Researcher: The target is a stress-response A/B barrel domain-containing protein from Hypocreales.

Target sequence: MLTTPPRTCFEHHSIDSRPDHRYSNQQTKKMAPVTHIVLFEFKPEVTKTQRDELSAEMLGLKDKCIHSKTQKPYILRSSGGTDNSIEGLQHGITHAFVVEFASVEDRQYYVKEDPAHIAFVNKLFPFLAKPYIIDFTPGEFN

Starting minibinder: MLVQEIYKMMEDFAYELAKKGYTKEEARKAFKEFRKENGLNENHANWYTTVFMYSVDDAQERAEEERRAAQ

All structures and binding effects discussed here are computed predictions, not measurements.

What happens with Tyr7 to Gln and Asp58 to Glu in the binder?

Modeller: The pair is predicted to be very harmful. In the starting design, Tyr7 rests against the target's Lys112 and Asp58 forms a salt bridge with it. The variant cannot be placed reliably on the target. Disturbing the lysine's partners may be the cause, but neither substitution can be singled out. The starting design remains the baseline.

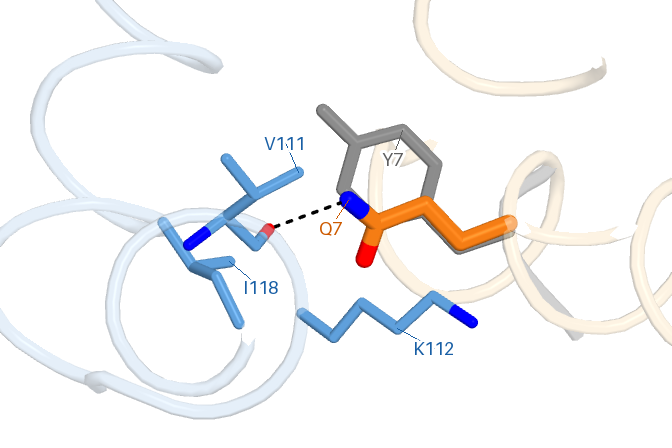
Binder Tyr7 to Gln beside target Val111, Lys112 and Ile118, with the old side chain gray, the new one orange and target residues blue. In every panel, a dashed line is a polar contact in that particular model; the text counts only contacts that most of the models share.

Researcher: What about Asn43 to Gly?

Modeller: That is predicted to be harmless but no gain, so the baseline stays. Either residue, sitting in a binder loop, only grazes the target's Ala129, Lys130 and Pro131, which suggests the asparagine side chain contributes little.

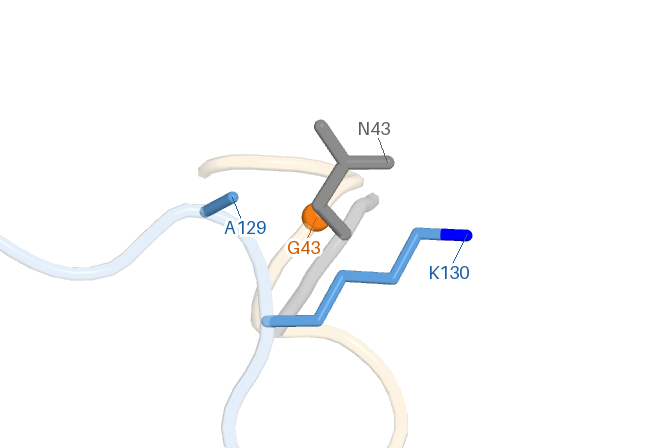
Binder Asn43 to Gly near target Ala129 and Lys130.

Researcher: And His44 to Phe with Asn46 to His?

Modeller: Together they are predicted to be helpful, and this variant becomes the baseline. In the loop, His44 lies against the target's Phe125 and Pro131 and hydrogen bonds to the backbone of Leu128. Phenylalanine trades that bond for packing against Leu128, plausibly a better match for this nonpolar patch.

In the binder's third helix, His46 keeps the contact with target Tyr132 and leans on Ile133, whose backbone the asparagine hydrogen bonds to. Binder Trp47 loses contact with target Val121. The credit cannot be divided between the substitutions.

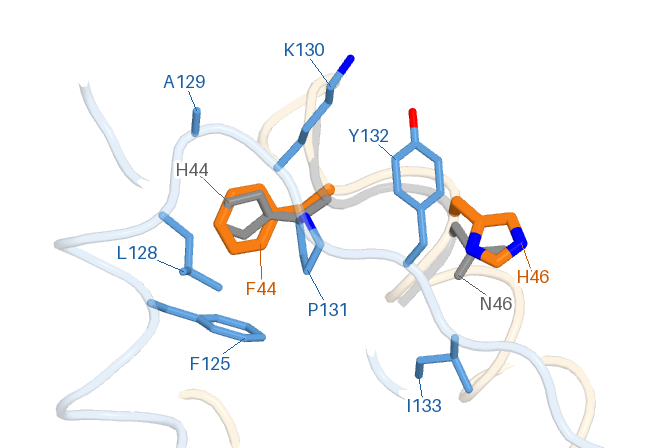
Binder His44 to Phe and Asn46 to His, with target Phe125, Leu128, Pro131, Tyr132 and Ile133.

Researcher: From that baseline, what does Glu11 to Arg do?

Modeller: It is predicted to be severely harmful. Glu11, in the first helix, lies against the target's Lys112 and forms a salt bridge with it. With arginine, no dependable binding arrangement emerges, probably because a positive charge now faces another.

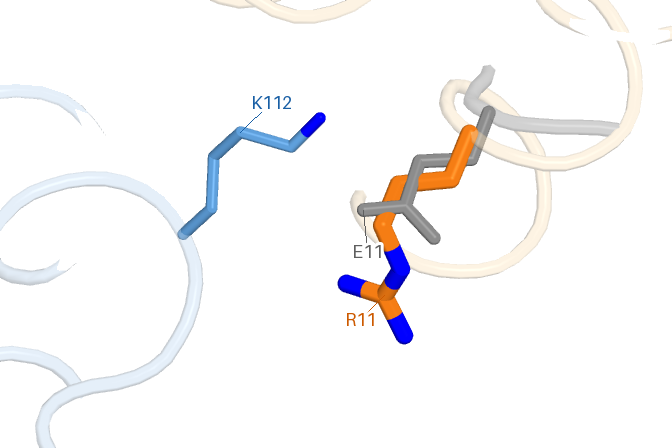
Binder Glu11 to Arg beside target Lys112.

Researcher: How does Gln4 to Glu fare?

Modeller: The prediction is that it is harmful, so Gln4 stays. Both versions of this first-helix residue touch the target's Ile118 and hydrogen bond to Asn122. Nearby, binder Val3 shifts from target Ile118 to Phe125. These contacts don't clearly explain the loss, though a charge beside nonpolar Ile118 may be costly.

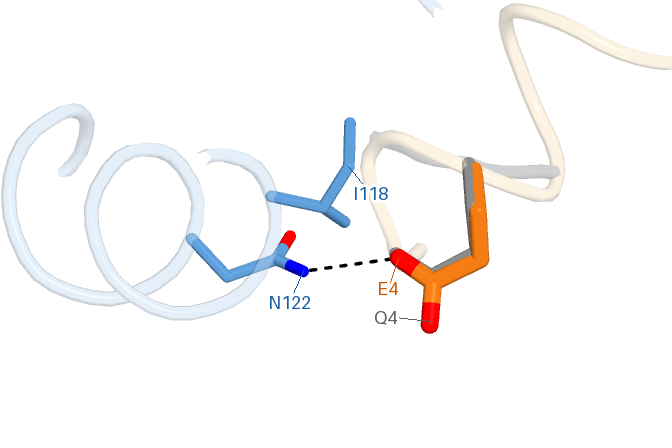
Binder Gln4 to Glu with target Ile118 and Asn122.

Researcher: What about Trp47 to Met together with Glu61 to Gln?

Modeller: This variant is predicted to be very harmful and is dropped. Trp47, in the third helix, spans the target's Val38, Phe125, Pro131 and Ile133, whereas the smaller methionine misses Val38. Farther along that helix, Gln61 makes a hydrogen bond to target Lys30 in place of a salt bridge. Binder His46 also loses its packing on target Ile133, and binder Tyr54 exchanges packing on target Gln108 and Val111 for Asp135. Poorer filling, the lost charge pair or both could be responsible.

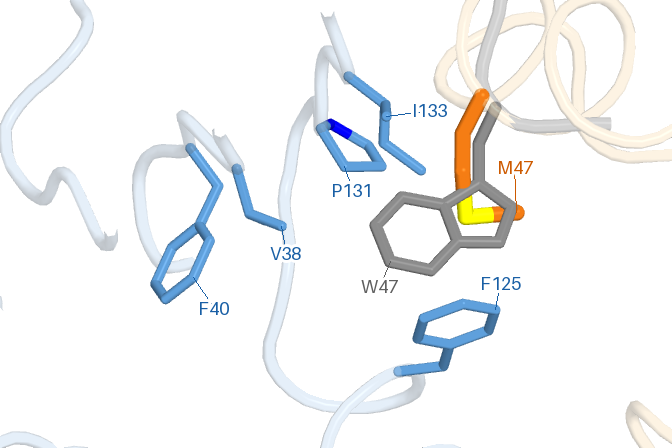
Binder Trp47 to Met among target Val38, Phe40, Phe125, Pro131 and Ile133.

Researcher: Suppose Glu61 to Gln comes with Asn43 to Val instead.

Modeller: That too is predicted to be very harmful. The baseline has Glu61 paired with target Lys30 and Asn43 skimming target Ala129 through Pro131, while the variant's placement is uncertain. Since position 43 tolerates glycine, the missing salt bridge is a suspect, but branched valine could also strain the loop.

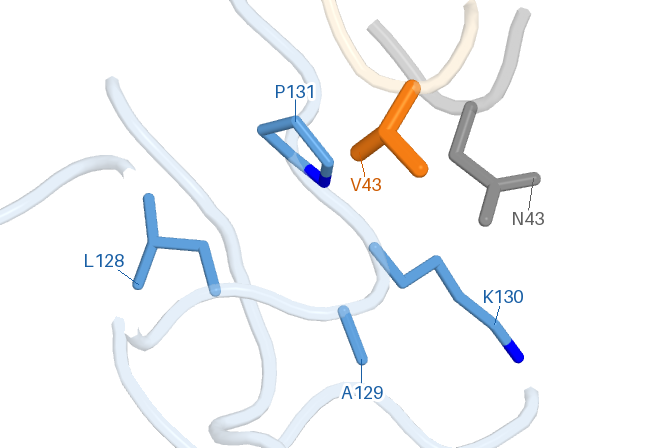
Binder Asn43 to Val near target Leu128, Ala129, Lys130 and Pro131.

Researcher: What does Phe44 to Trp give?

Modeller: A strongly harmful effect is predicted, so phenylalanine stays. Both rings contact the target's Phe125, Leu128 and Pro131, but binder Tyr54 loses its contact with target Val111. The local contacts don't account for so large a drop. Perhaps the bigger ring changes how the third helix sits.

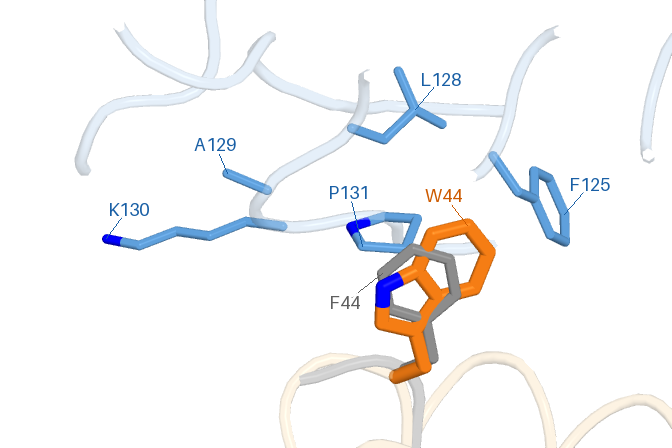
Binder Phe44 to Trp with target Phe125 and Leu128 through Pro131.

Researcher: And Trp47 to Lys with Thr50 to Tyr?

Modeller: They are predicted to be highly harmful. In the baseline, Trp47 covers the target's hydrophobic patch around Val38 and Phe125, and Thr50 joins it against target Ile133. The variant yields no trustworthy complex. Burying lysine's charge there is probably unfavorable, and tyrosine may crowd the site, but their effects aren't separated.

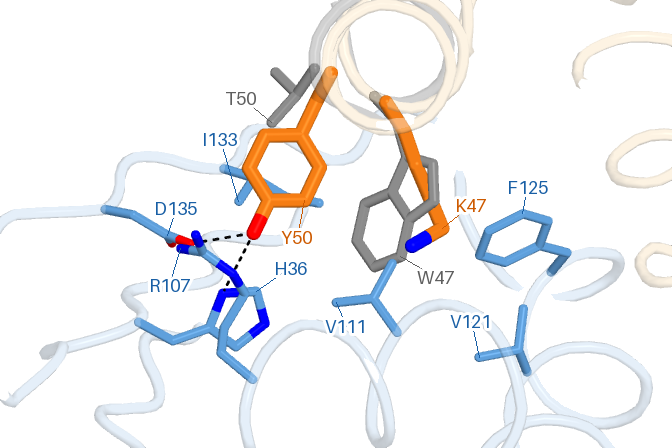
Binder Trp47 to Lys and Thr50 to Tyr, with target His36, Arg107, Val111, Val121, Phe125, Ile133 and Asp135.

Researcher: How about Val3 to Phe with Trp47 to Tyr?

Modeller: That combination is predicted to be harmful and isn't kept. In the first helix, Phe3 retains valine's contact with target Val121 and its backbone hydrogen bond to Asn122, but stops packing against Ile118 and Asn122. Binder Tyr7 moves from target Ile118 to Lys112. Tyr47 holds the target's Phe125, Pro131 and Ile133 but, like methionine, misses Val38. Tryptophan's reach may matter, although each of these replacements comes with another substitution.

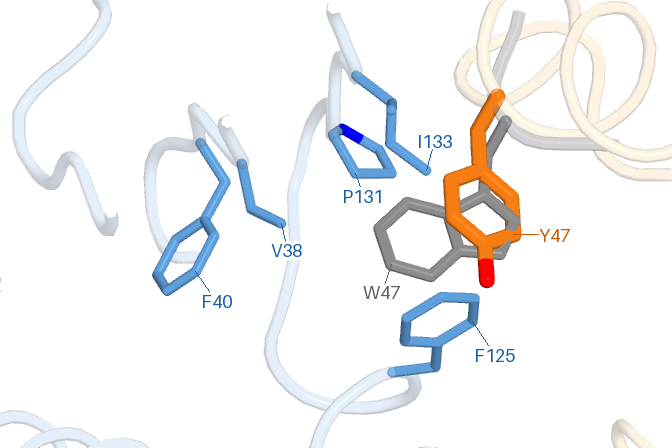
Binder Trp47 to Tyr among target Val38, Phe40, Phe125, Pro131 and Ile133.

Researcher: What happens with Tyr7 to Gln and Phe44 to Val?

Modeller: The predicted effect is very harmful. Baseline Tyr7 lies on the target's Ile118, and Phe44 on its Phe125, Leu128 and Pro131. Without those rings, the binder has no well-defined position. Lost nonpolar surface at either site is a reasonable explanation.

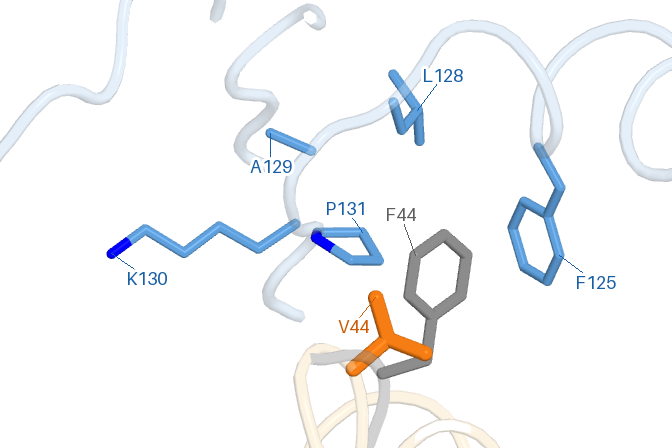
Binder Phe44 to Val, overlaid on the baseline's pose, with target Phe125 and Leu128 through Pro131.

Researcher: And Tyr7 to Arg with Ser55 to Pro?

Modeller: This pair is also predicted to be severely harmful, leaving the baseline unchanged. Beforehand, Tyr7 contacts target Ile118 and Ser55 just brushes target Lys112. Afterwards, the complex is too uncertain to read contacts from. Proline may disrupt the third helix, and arginine may be repelled by the lysine.

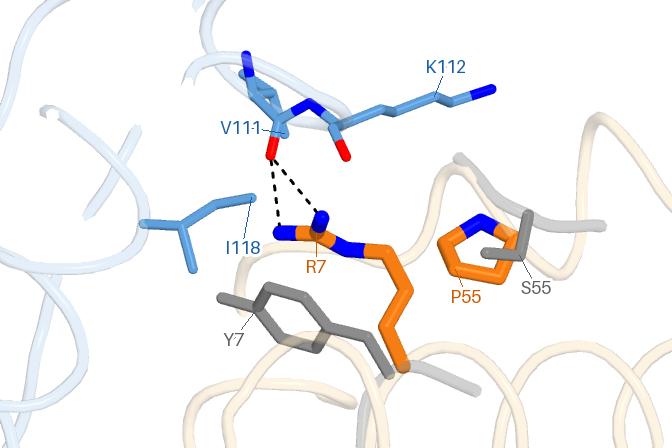
Binder Tyr7 to Arg and Ser55 to Pro near target Val111, Lys112 and Ile118.

Researcher: What about Tyr48 to Trp?

Modeller: It is predicted to be helpful and joins the baseline. Tyrosine at this third-helix position hardly reaches the target's Phe125, whereas tryptophan packs against it. Binder Val3 also moves from target Ile118 onto Phe125. Fuller coverage of that aromatic ring probably explains the gain. The same Val3 shift accompanies Gln4 to Glu, so the tryptophan's own contact is the likelier reason.

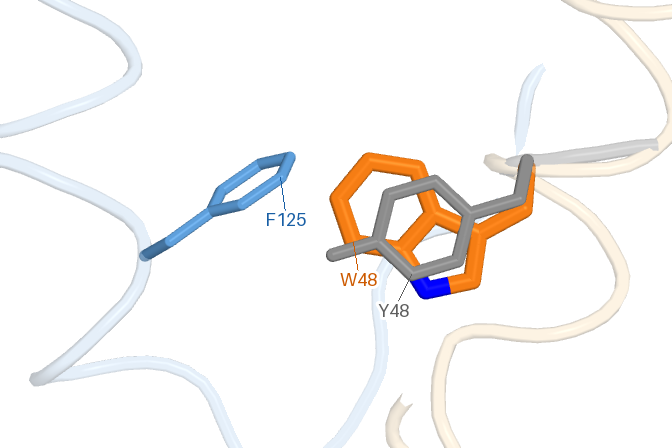
Binder Tyr48 to Trp beside target Phe125.

Researcher: With Trp48 in place, what does Glu11 to Arg do?

Modeller: Again it is predicted to be very harmful, and Glu11 stays. The salt bridge to target Lys112 disappears, and arginine finds no lasting partner. Binder Trp47 gains contact with target Val121, and binder Tyr54 a hydrogen bond to target Arg107, but these apparently don't offset the charge reversal.

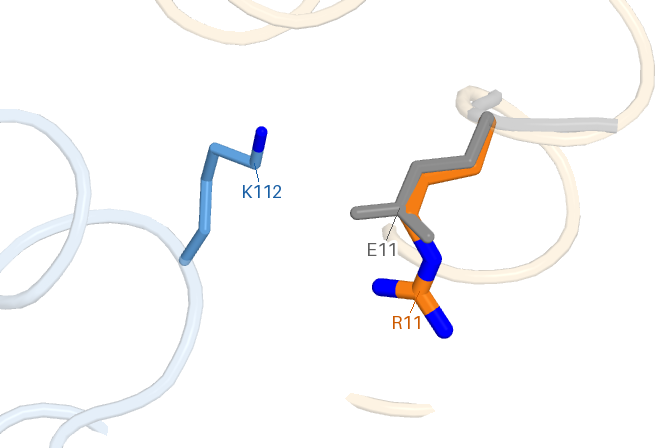
Binder Glu11 to Arg with target Lys112.

Researcher: How do Asp57 to Glu and Arg62 to Lys fare?

Modeller: The pair is predicted to be helpful, so both carry forward. Neither third-helix position makes a consistent contact with the target before or after, so the contacts don't explain it. Glutamate generally favors helices more than aspartate does, but that is only a possible contribution.

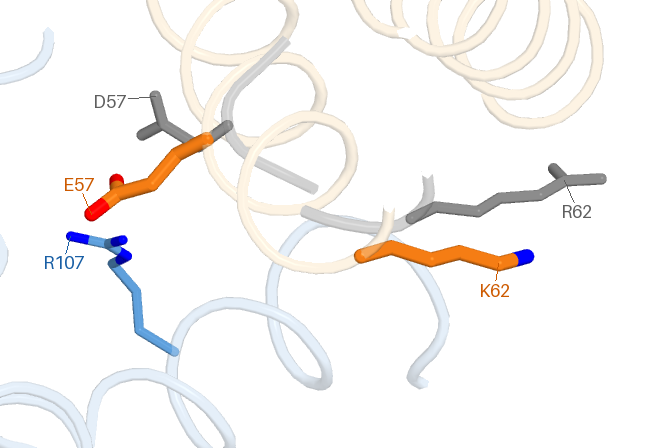
Binder Asp57 to Glu and Arg62 to Lys, with target Arg107.

Researcher: What about Ser55 to Glu?

Modeller: That substitution is predicted to be strongly harmful, so serine stays. Ser55 hydrogen bonds to the target's Lys112 in this baseline, while glutamate packs against it and forms a salt bridge. Those contacts look favorable and leave the result unexplained. Possibly a longer acidic side chain crowds the lysine's other partners, binder Glu11 and Asp58.

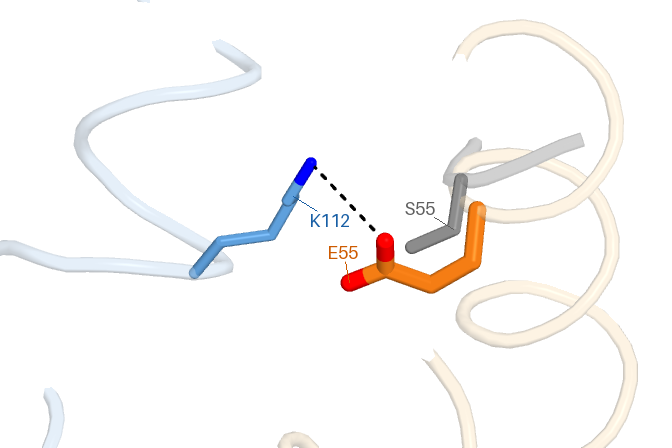
Binder Ser55 to Glu beside target Lys112.

Researcher: And Tyr7 to Leu with Asn43 to Gln?

Modeller: They are predicted to be harmless, with essentially no change, and aren't adopted. Leucine keeps tyrosine's contacts with target Lys112 and Ile118, suggesting that a nonpolar side chain can serve without a ring. Gln43, like asparagine, only skims target Ala129 through Pro131. Binder Val3 loses contact with target Phe125, and binder Ser55 its hydrogen bond to Lys112, at no evident net cost.

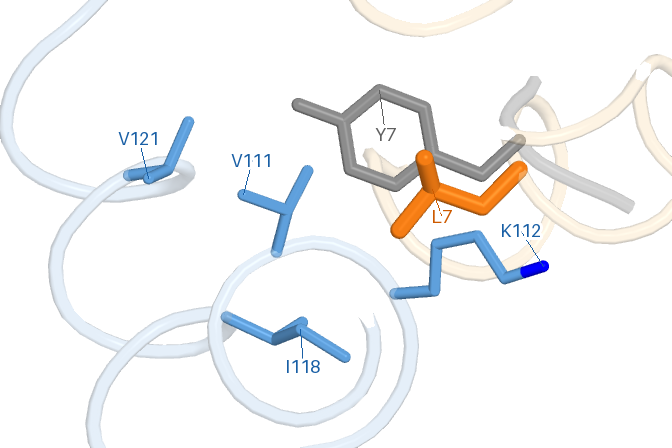
Binder Tyr7 to Leu with target Val111, Lys112, Ile118 and Val121.

Researcher: Which design comes out best overall?

Modeller: The one carrying His44 to Phe, Asn46 to His, Tyr48 to Trp, Asp57 to Glu and Arg62 to Lys. It is predicted to be far better than the start, with a confidently modelled interface.

Final sequence: MLVQEIYKMMEDFAYELAKKGYTKEEARKAFKEFRKENGLNENFAHWWTTVFMYSVEDAQEKAEEERRAAQ

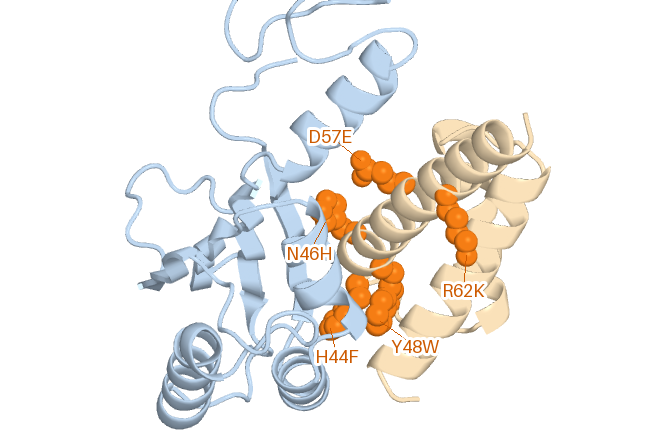
The whole final complex, with the target pale blue, the binder pale orange and side chains that differ from the start as orange spheres.

Researcher: So what does this target want from a binder?

Modeller: The predictions favor well-fitted aromatic side chains around the target's Phe125. Binder Phe44 also covers Leu128 and Pro131, Trp47 reaches to Val38 and Ile133, and Trp48 adds packing on Phe125 itself. Alongside, binder His46 meets target Tyr132 and Ile133, hydrogen bonding to the latter's backbone in the final model.

On the first helix, they favor Val3 and neutral Gln4 at the target's Asn122, with tyrosine or apparently leucine at position 7. Binder Thr50, Val51 and Tyr54 extend the packing toward target Ile133, Val111 and Arg107, though none is changed alone. The favored design also keeps acidic Glu11 and Asp58 near target Lys112, with small Ser55 beside them, and Glu61 at target Lys30. Among those acids, only Glu11 is tested separately.

The predictions argue against arginine at binder position 11, glutamate at 4 or 55, and tryptophan at 44. Less directly, paired substitutions warn against replacing Trp47, neutralizing Glu61, placing glutamine or arginine at 7, or putting proline at 55. Extra bulk or another salt bridge is not enough on its own, because the side chain has to suit its particular site.